# Antibody variants against cuticle protein AMP4

The target is cuticle protein AMP4, from Decapoda.

Target sequence: MSEVMGSDAQLLSETSENQGDGNFAYSYSIDNGINVDAAGSPGTAGQSNIVGSYTVPLADGGFAVIRYIANEDGFQPESEILR

Starting antibody Fv, with VH and VL each numbered sequentially: VH: QVQLVQSGAEVKKPGASVKVSCKASGYTFTNNDINWVRQATGQGLEWMGWIIPNSGNTGYAQKFQGRVTMTRNTSISTAYMELSSLRSEDTAVYYCARRLLSPFGRALDYWGQGTTVTVSS VL: QSVLTQPPSVSAAPGQKVTISCSGSSSNIGYGGVSWYQQLPGTAPKLLIYDDNKRPSGIPDRFSGSKSGTSATLGITGLQTGDEADYYCGTSDPVAHHVIVFGGGTKLTVL

Predicted structure:
């Protein structure tokens, strides 16, 4: 039963740190091959600035690796497909 | 100050088990996964696995699957690694290490002092 | 057994610069963050560099890291006799369940 990633996926691990001053970091892994890492810092316009990466499985058996910045200019990804 | 303090040296016979402890202080124990790494004399570093203290979830290197068990007791901020069916090749220094939460990697920023395990017949 | 290749040894005189290479693959060094560790004799490893080129607090800027393609480099300038140690690169494979892999290590001798 591995038809739909979101319906059968279970969280394998989750770690996080929140310093209470707008700086934070988190990491989690899901048993379907999803992995997420991120670190956040306070932004100049009151938003969070986040730098992160995630790995997601693709239907064809490959993986996408996404690295991103999210700030006042929005979500700015770079991606690569691994086979 | 982040510190990881490990249990003392062990001498074991082949076929026995060993359980090494790793007591954390200076940070919130449940914020970071703990990794175990071993090093045989004159050899390089070998990753064994990780444990997430909050959930208790683990991931083991394939080489140790079936022989290693990683656990923790969050009330005393302590992680444990137990290796069973010991062989002479398991003679090594065993380290616990904390994973730095960073956006691109799995670096280990603080290490315990190491626990020497000697397996001899 | 190590999927990351380092030279077994390097040497240089005090005050000089040395570089230590770490060769891997697209799936590990290419897409994983690279870390570097110093291991002084008889001690635990100490993190020098993480996420390719970042220094933890307390690491002097004469230690630097870089990455190009599937190869990473640790640079050490202003060599001191206290830098004599084993140096390991490490990274993770984002597709192999975030397994941590280490290079075989490089012994630095300061003459």
């Amino acid at each position: 039963m591995s038809e739909v990633m979101g319906s059968d996926a279970q969280l394998l691990s989750e770690t996080s740190e929140n310093q209470g001053d707008g700086n934070f970091a988190y990491s989690y892994s899901i048993d379907n091959g999803i992995n997420v890492d991120a670190a956040g810092s306070p932004g100049t316009a009151g938003q969070s600035n986040i730098v992160g990466s995630y790995t997601v499985p693709l239907a064809d058996g490959g993986f996408a690796v996404i690295r991103y910045i999210a700030n006042e200019d929005g979500f700015q990804p770079e991606s690569e497909i691994l086979r | 100050q982040v510190q990881l303090v490990q249990s003392g040296a062990e001498v074991k016979k082949p076929g026995a088990s060993v359980k090494v402890s790793c007591k954390a202080s200076g940070y919130t124990f449940t914020n970071n996964d703990i990794n175990w790494v071993r090093q045989a004399t004159g050899q390089g570093l070998e990753w064994m696995g990780w444990i997430i203290p909050n959930s208790g979830n683990t991931g083991y290197a394939q080489k140790f699957q079936g022989r290693v068990t990683m656990t923790r007791n969050t009330s005393i901020s302590t992680a444990y690694m137990e290796l069973s069916s010991l062989r002479s090749e398991d003679t090594a220094v065993y380290y616990c290490a904390r994973r730095l939460l960073s956006p691109f990697g799995r670096a280990l920023d603080y290490w315990g002092q190491g626990t020497t395990v000697t397996v001899s017949s | 057994q190590s999927v990351l290749t380092q030279p077994p040894s390097v040497s240089a005189a005090p005050g000089q610069k040395v570089t230590i290479s770490c060769s891997g693959s697209s799936s590990n060094i290419g897409y994983g963050g690279v870390s570097w560790y110093q291991q002084l004799p008889g001690t635990a490893p100490k993190l020098l560099i993480y996420d390719d080129n970042k220094r933890p607090s307390g690491i002097p800027d004469r230690f630097s890291g870089s990455k190009s393609g599937t190869s990473a480099t640790l640079g050490i300038t202003g060599l001191q006799t206290g830098d004599e140690a084993d140096y390991y690169c490490g990274t993770s494979d984002p597709v192999a369940h975030h397994v941590i892999v280490f290079g075989g290590g490089t012994k630095l001798t300061v003459l």

Every structure and binding effect below comes from a prediction model, so each is a plausible estimate and none is a measurement.

## Glutamine in place of VH Asn31

With glutamine in place of VH Asn31, the first candidate is expected to be a weaker binder than the starting antibody, which serves as the parent sequence. This asparagine sits in CDR-H1 and only grazes Thr15, Ser16 and Glu17 of the target.

Glutamine carries the same amide on a side chain one carbon longer, yet the model cannot place the resulting antibody on the target with confidence. Such faint original contacts do not explain the setback. Asn31 stays.

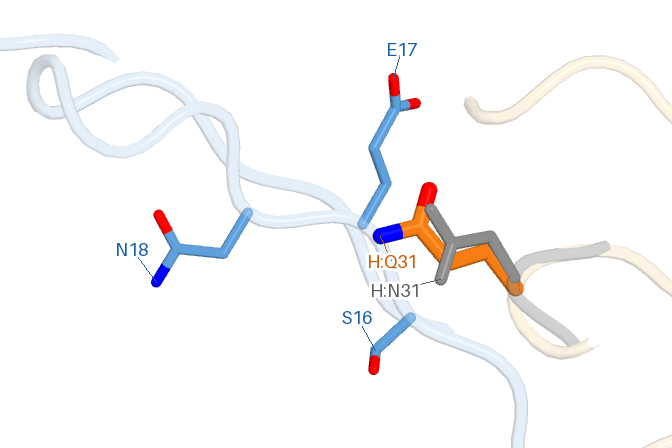
Glutamine in place of VH Asn31, overlaid on the parent's pose near target Ser16, Glu17 and Asn18, with the old side chain gray, the new one orange and target residues blue. In every panel, a dashed line is a polar contact in that particular model; a bond that most other predictions lack is treated as absent in the text.

## Isoleucine in place of VH Leu101

Isoleucine in place of VH Leu101, in CDR-H3, is expected to give a weaker binder. In the parent sequence, the leucine rests against Thr15, Ser16 and Ala25 on the target's strands. The candidate has no reliable bound structure.

The two residues are equal in size, but isoleucine branches right next to the backbone and leucine one carbon farther out. That difference in shape may spoil the fit against these small target side chains.

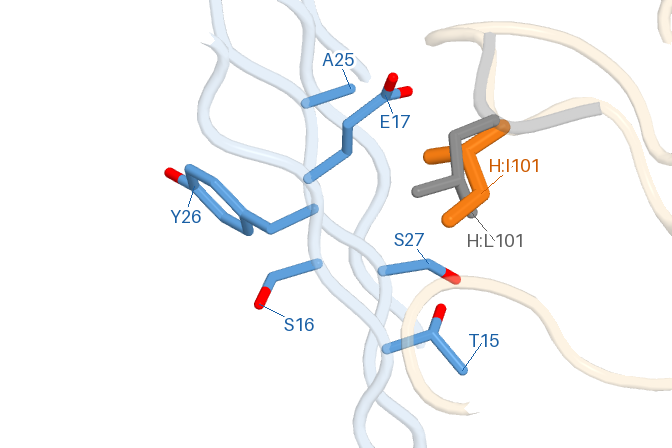
Isoleucine in place of VH Leu101, overlaid on the parent's pose beside target Thr15 to Glu17 and Ala25 to Ser27.

## Threonine in place of VH Leu101

A candidate with threonine in place of VH Leu101 is also expected to be a weaker binder. Again the model finds no convincing arrangement, so what becomes of the contacts with target Thr15, Ser16 and Ala25 is unclear.

A hydroxyl might seem a good match for a surface rich in serine and threonine. However, threonine is shorter than leucine and shares isoleucine's early branch. Together the two replacements suggest that leucine's reach and shape matter, and Leu101 is kept.

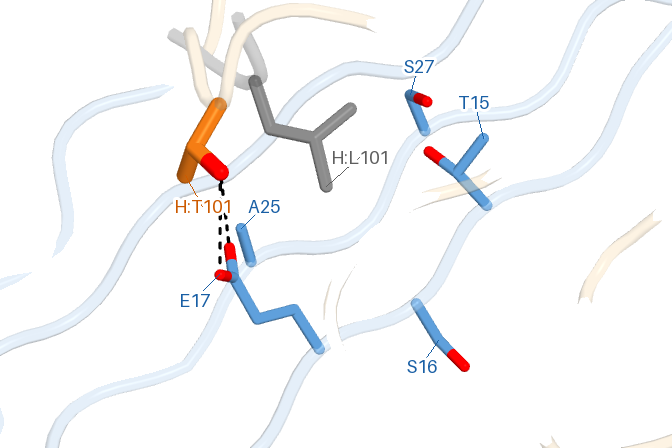
Threonine in place of VH Leu101, with target Thr15, Ser16, Glu17, Ala25 and Ser27.

## Phenylalanine in place of VH Asn31

Putting phenylalanine in place of VH Asn31 yields what is expected to be a weaker binder. A small polar group at the fringe of target Thr15 to Glu17 becomes a large aromatic ring, and the predicted docking becomes uncertain.

Both replacements at this position are bigger than asparagine, so space could be limited, or asparagine could help shape its own loop. The contacts cannot settle which. The parent sequence is unchanged.

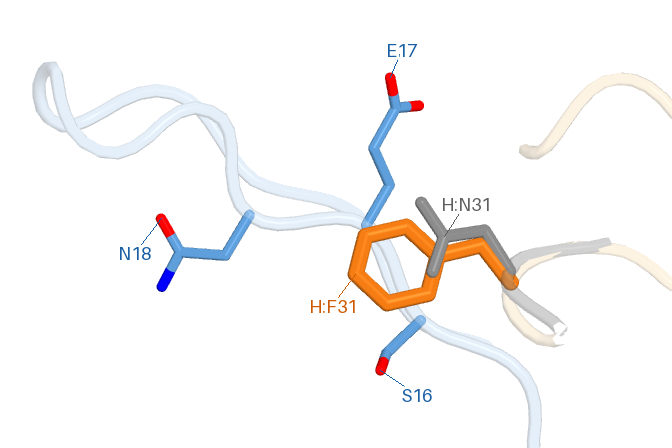
Phenylalanine in place of VH Asn31, overlaid on the parent's pose near target Ser16, Glu17 and Asn18.

## Valine in place of VL Pro94

With valine in place of VL Pro94, in CDR-L3, the antibody is expected to be a much stronger binder. The proline just brushes target Asn35, Thr55 and Val65, and the valine's contact with Thr55, Val65 and Leu82 is similarly light.

The larger changes lie elsewhere. New hydrogen bonds join VH Asn57 to the backbone of target Leu11, VH Arg106 to target Asn35, and VL Tyr31 to the backbone of target Ser79. Meanwhile VH Arg99 loses its hydrogen bond to target Thr15, and VL Tyr31 gives up its bond to target Glu80 and its packing against Leu82.

Proline's ring restricts the backbone, so removing it may let the loop, and with it the whole interface, settle differently. Valine's own contacts do not account for a gain this large. This candidate becomes the parent sequence.

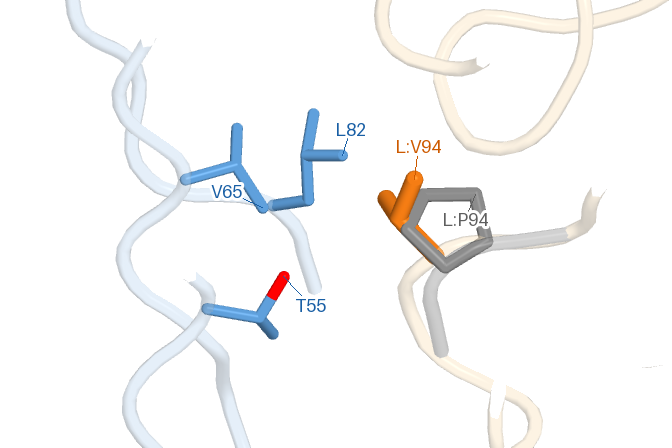
Valine in place of VL Pro94, with target Thr55, Val65 and Leu82.

## Tryptophan in place of VL Tyr31

Tryptophan in place of VL Tyr31 is expected to make a stronger binder. In the parent sequence, this CDR-L1 tyrosine lies against target Val65 and Glu80. It hydrogen bonds to the backbone of Ser79 and, through its own backbone, to Arg67.

Tryptophan keeps the Arg67 bond, trades the Ser79 bond for one to Glu80, and spreads over target Val65, Ile66, Arg67, Glu78, Ser79, Glu80 and Leu82. Its broad indole probably suits this patch by covering both hydrophobic residues and the carbon stems of charged ones. That appears to outweigh two losses: the packing of VH Leu101 against target Ser16, and a hydrogen bond from VL His98 to target Asn35. The parent sequence now carries VL Trp31 and Val94.

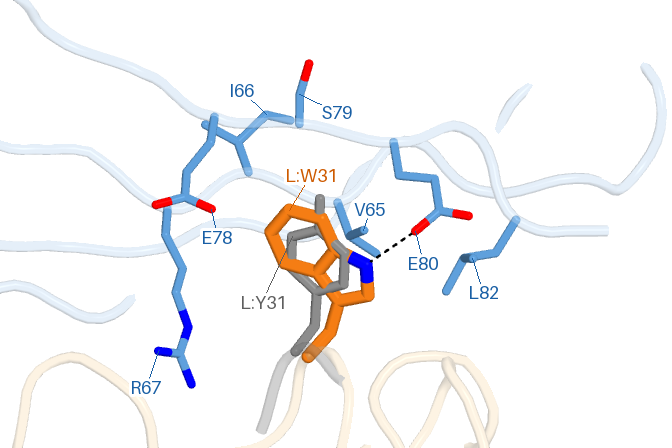
Tryptophan in place of VL Tyr31, with target Val65 to Arg67, Glu78 to Glu80 and Leu82.

## Leucine in place of VH Pro103

The candidate with leucine in place of VH Pro103 is expected to be a much weaker binder. This CDR-H3 proline nestles against target Ala39 and Val51 while its backbone hydrogen bonds to Ser53. With leucine, no trustworthy complex emerges.

Hydrophobic character alone is evidently not enough here. Leucine may be too bulky for the spot, or may fail to hold the loop as the compact ring does. Pro103 remains.

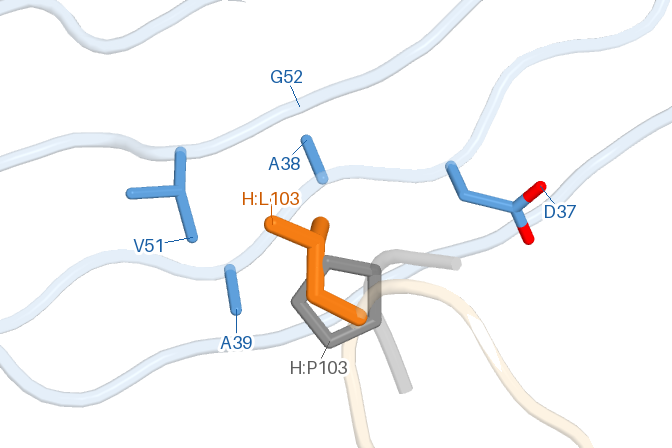
Leucine in place of VH Pro103, with target Asp37 to Ala39, Val51 and Gly52.

## Methionine in place of VL Ser26

Methionine in place of VL Ser26 leaves expected binding about the same. The serine, in CDR-L1, is only just within reach of target Leu82, and the longer methionine merely skims Glu80 and Leu82.

Farther off, VH Asn57 takes over from VH Ile52 against target Leu12, VH Leu101 regains target Ser16, and VL His98 hydrogen bonds to target Thr55. These shifts bring no net benefit, and position 26 seems too peripheral to bury a hydrophobic side chain. The replacement is not carried forward.

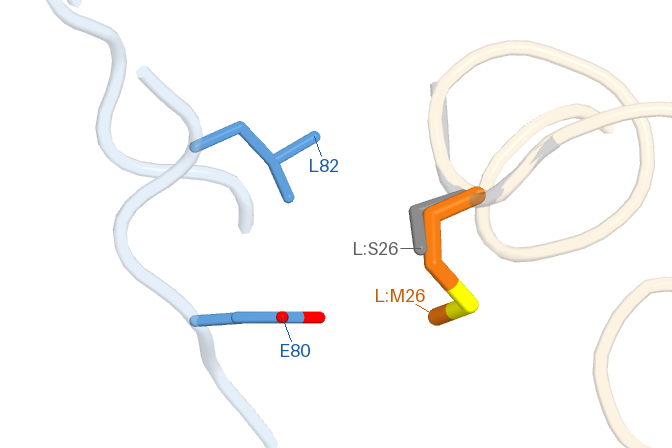
Methionine in place of VL Ser26, with target Glu80 and Leu82.

## Lysine in place of VH Arg99

With lysine in place of VH Arg99, the antibody is expected to bind about as well as the parent sequence. The CDR-H3 arginine hydrogen bonds to target Ser27 and forms a salt bridge with Asp37. Lysine keeps the hydrogen bond and loses the bridge.

That bridge thus looks dispensable, perhaps because lysine preserves the positive charge and VH Arg106 also pairs with target Asp37. The parent sequence retains Arg99.

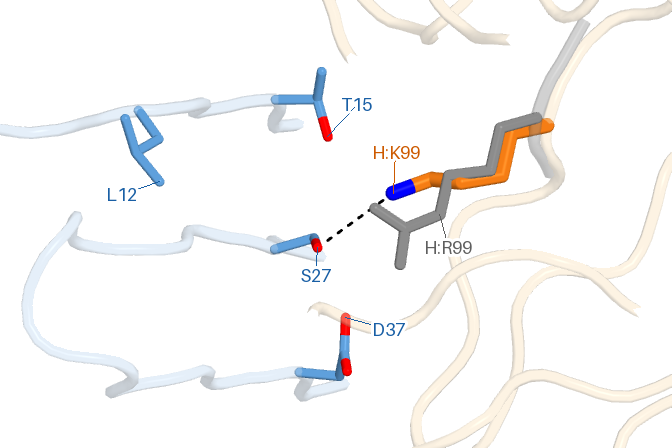
Lysine in place of VH Arg99, with target Leu12, Thr15, Ser27 and Asp37.

## Valine in place of VH Pro103

Valine in place of VH Pro103 is expected to produce a much weaker binder. It preserves proline's contacts with target Ala39, Val51 and Ser53, and even adds Asp37, Ala38 and Gly52.

The cost shows up at other positions. VH Phe104 lifts off target Gly52, VL Trp31 loses target Ile66, and the backbone of VL Gly32 no longer hydrogen bonds to target Arg67. The branched side chain may nudge the antibody out of its best fit. A residue can touch more of the target while the interface as a whole suffers, and proline stays.

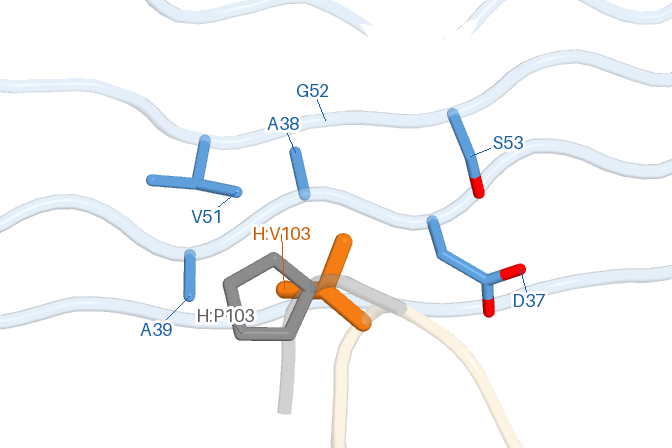
Valine in place of VH Pro103, with target Asp37 to Ala39 and Val51 to Ser53.

## Serine in place of VL Trp31

A candidate carrying serine in place of VL Trp31 is expected to be a far weaker binder. Only the backbone hydrogen bond to target Arg67 survives at this position. All the packing across target Val65 to Arg67, Glu78 to Glu80 and Leu82 disappears, as does the bond to Glu80. VL Val95 also loses contact with target Leu82.

Tryptophan ahead of both tyrosine and serine fits the idea that this patch rewards a large aromatic surface. Trp31 is retained.

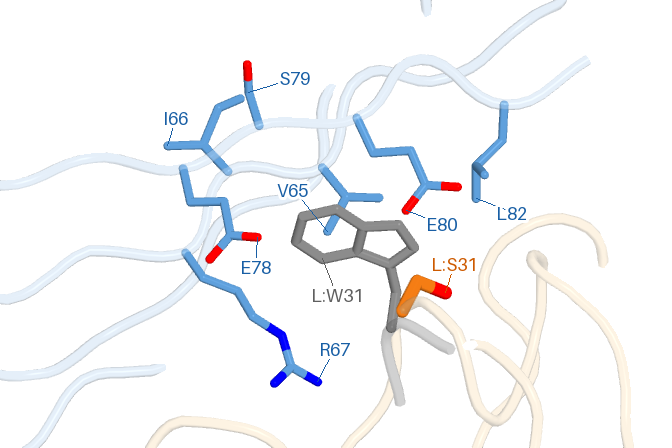
Serine in place of VL Trp31, with target Val65 to Arg67, Glu78 to Glu80 and Leu82.

## Asparagine in place of VL His97

Asparagine in place of VL His97 is expected to make little difference to binding. The CDR-L3 histidine lightly touches target Asp31, Asn32 and Gly33, whereas asparagine makes no lasting contact.

In VH, Asn57 gains packing and a hydrogen bond to the backbone at target Leu12, Ile52 leaves that residue, and Leu101 meets target Ser16. Histidine's faint contacts appear to be worth little, but with nothing gained overall, His97 stays.

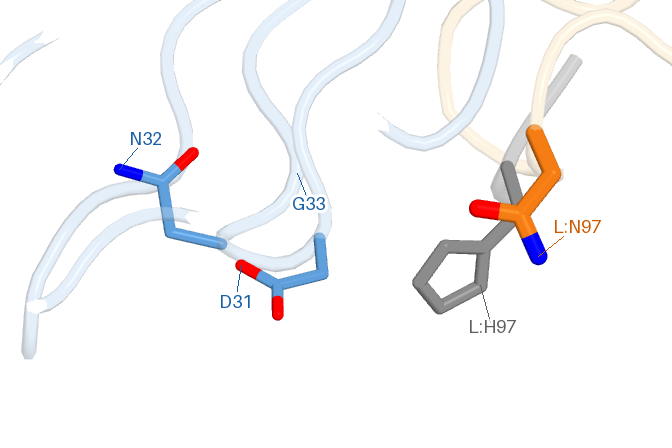
Asparagine in place of VL His97, with target Asp31, Asn32 and Gly33.

## Tyrosine in place of VH Asn57

With tyrosine in place of VH Asn57, in CDR-H2, expected binding is essentially unchanged. In the current parent sequence the asparagine only grazes target Gln10. Tyrosine leans on target Leu12, and VH Leu101 picks up Ser16.

However, VH Ile52 loses its own contact with target Leu12, so the ring may simply exchange one hydrophobic contact for another. It is not adopted.

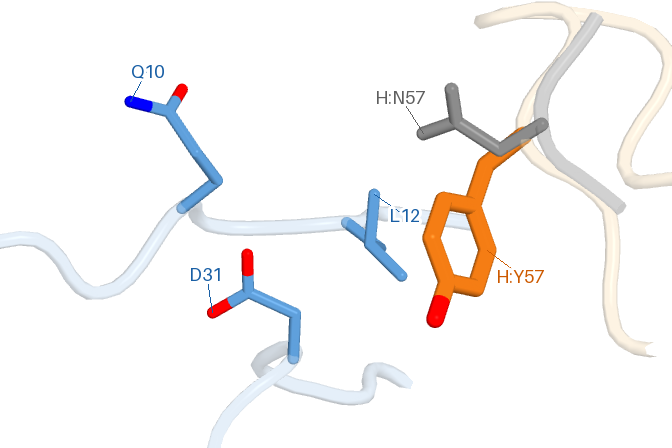
Tyrosine in place of VH Asn57, with target Gln10, Leu12 and Asp31.

## Serine in place of VH Asn57

Serine in place of VH Asn57 is likewise expected to give a comparable binder. The slight touch on target Gln10 goes, and serine finds no steady partner. VL His98 gains a hydrogen bond to target Asn35, while VH Ile52 slips off target Leu12.

Since a large and a small side chain both do about as well as asparagine, position 57 seems tolerant in this parent sequence. Asn57 is left as it is.

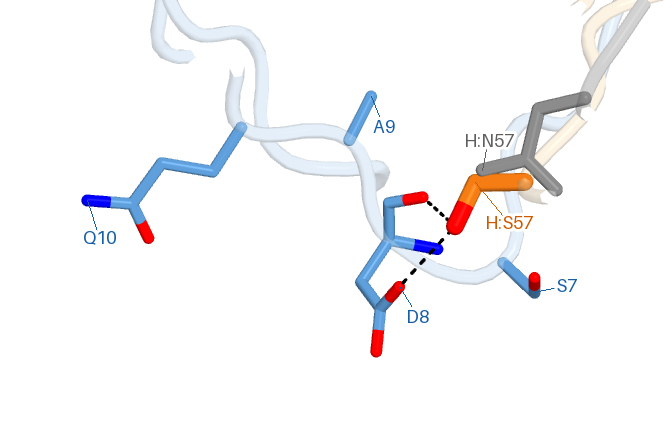
Serine in place of VH Asn57, with target Ser7, Asp8, Ala9 and Gln10.

## Glycine in place of VL His97

The candidate with glycine in place of VL His97 is expected to be a weaker binder. It loses the light contact with target Asp31 to Gly33, and VH Ile52, Asn57 and Leu101 shift just as they do with asparagine at this position.

The contacts therefore cannot explain why glycine fares worse. One possibility is that its unusually flexible backbone loosens CDR-L3, making the bound shape more costly to adopt. The parent sequence keeps histidine.

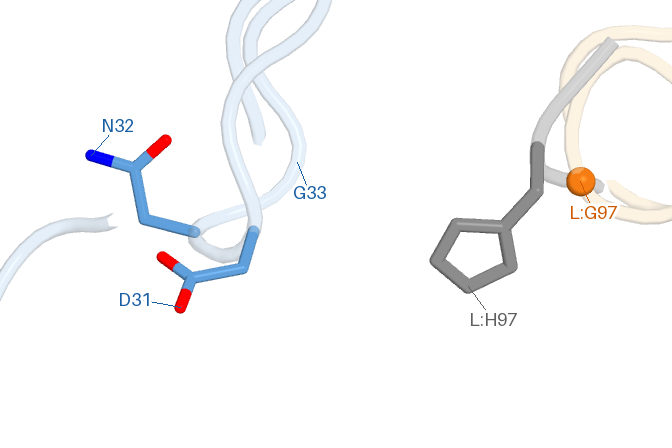
Glycine in place of VL His97, with target Asp31, Asn32 and Gly33.

## Glutamate in place of VH Pro103

With glutamate in place of VH Pro103, the antibody is expected to be roughly as strong a binder as the parent sequence. Glutamate keeps the packing on target Val51 and the backbone hydrogen bond to Ser53, though not the contact with Ala39.

Elsewhere, VH Leu101 gains target Ser16 and VL His98 bonds to target Thr55. VH Arg106 loses its salt bridge with target Asp37, and VL Trp31 loses target Leu82.

Proline's ring is thus not essential. Unlike leucine and valine, glutamate is unbranched over its first two carbons, which may let it thread out of a tight space toward water. It offers no advantage, so Pro103 remains.

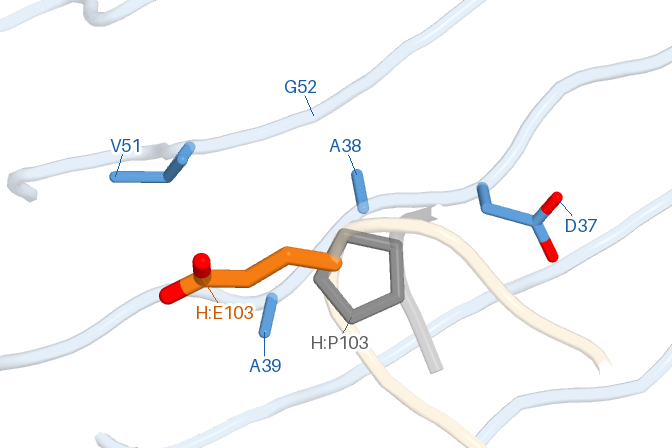
Glutamate in place of VH Pro103, with target Asp37 to Ala39, Val51 and Gly52.

## Isoleucine in place of VH Pro103

Isoleucine in place of VH Pro103 is expected to make a much weaker binder. Where proline fits against target Ala39 and Val51 and bonds to Ser53, this candidate has no dependable predicted placement.

Leucine, valine and isoleucine all do badly here while glutamate is tolerated, which points to branched hydrophobic bulk as the likely problem. The parent sequence stands.

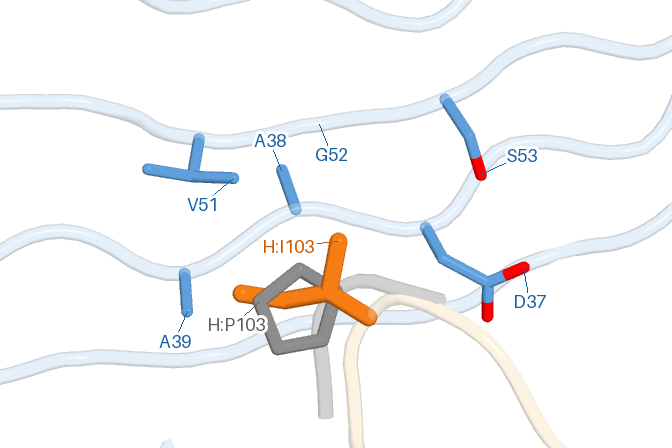
Isoleucine in place of VH Pro103, with target Asp37 to Ala39 and Val51 to Ser53.

## Asparagine in place of VH Ile52

With asparagine in place of VH Ile52, the candidate is expected to be a stronger binder. The CDR-H2 isoleucine rests on target Leu12. Asparagine instead lies against Ser13 and hydrogen bonds to it.

Its neighbors engage as well. VH Trp50 now contacts target Ser13, and VH Asn57 packs against target Leu12 and bonds to its backbone. An amide offers serine a polar partner that isoleucine cannot, and may let the loop sit closer to this strand. The replacement is carried forward.

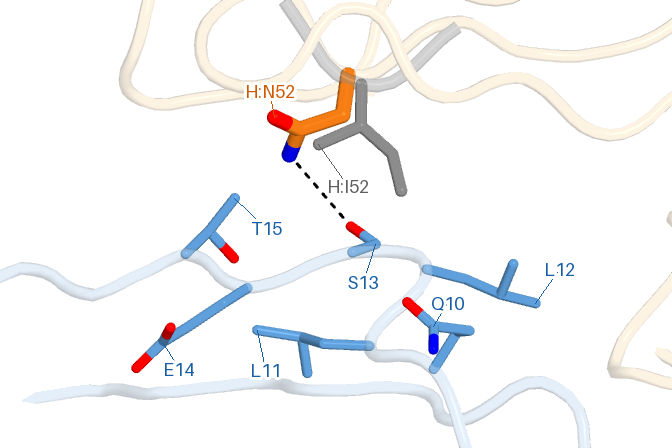
Asparagine in place of VH Ile52, with target Gln10 through Thr15.

## The sequence with VH Asn52, VL Trp31 and VL Val94

The best candidate overall has asparagine in place of VH Ile52, tryptophan in place of VL Tyr31 and valine in place of VL Pro94. It is expected to be a much stronger binder than the starting antibody, and its interface is predicted with confidence.

Final sequence: VH: QVQLVQSGAEVKKPGASVKVSCKASGYTFTNNDINWVRQATGQGLEWMGWINPNSGNTGYAQKFQGRVTMTRNTSISTAYMELSSLRSEDTAVYYCARRLLSPFGRALDYWGQGTTVTVSS VL: QSVLTQPPSVSAAPGQKVTISCSGSSSNIGWGGVSWYQQLPGTAPKLLIYDDNKRPSGIPDRFSGSKSGTSATLGITGLQTGDEADYYCGTSDVVAHHVIVFGGGTKLTVL

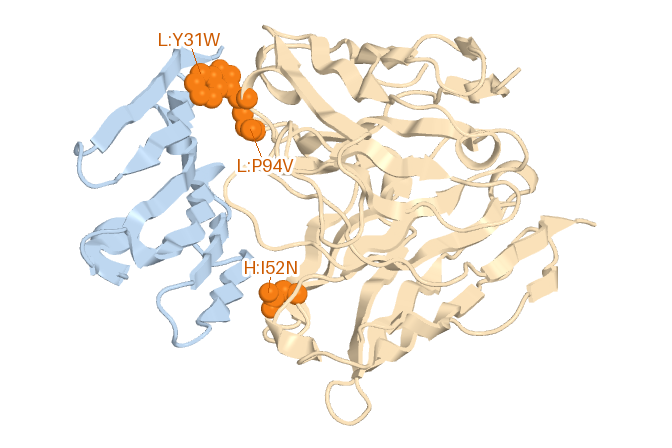
The whole final complex, with the target pale blue, the antibody pale orange and the side chains that differ from the start as orange spheres.

## What AMP4 wants from a binder

In VL, the predictions favor a large aromatic residue at position 31, with tryptophan the best of those tried for covering the target strands around Val65 and Glu80. The backbones of VL Trp31 and Gly32 and a salt bridge from VL Asp52 hold target Arg67. In CDR-L3, valine is preferred to proline at VL 94, beside the hydrophobic contact of VL Val95 with target Phe63 and Leu82.

In VH, they favor asparagine over isoleucine at position 52, where it joins Asp33, Trp50 and Asn57 in gripping target Leu11 to Ser13. CDR-H3 does best with leucine at 101, and with proline or glutamate at 103. Next to these, VH Phe104 covers target Val51 to Ser53. Positive side chains at VH 99 and 106 face target Ser27, Asn35 and Asp37, and lysine serves about as well as arginine at 99.

The predictions disfavor branched hydrophobic residues at VH 103 and serine at VL 31 most strongly. They also weigh against isoleucine or threonine at VH 101, glutamine or phenylalanine at VH 31, and glycine at VL 97. The replacements tried at VL 26 and VH 57 leave predicted binding about where it is.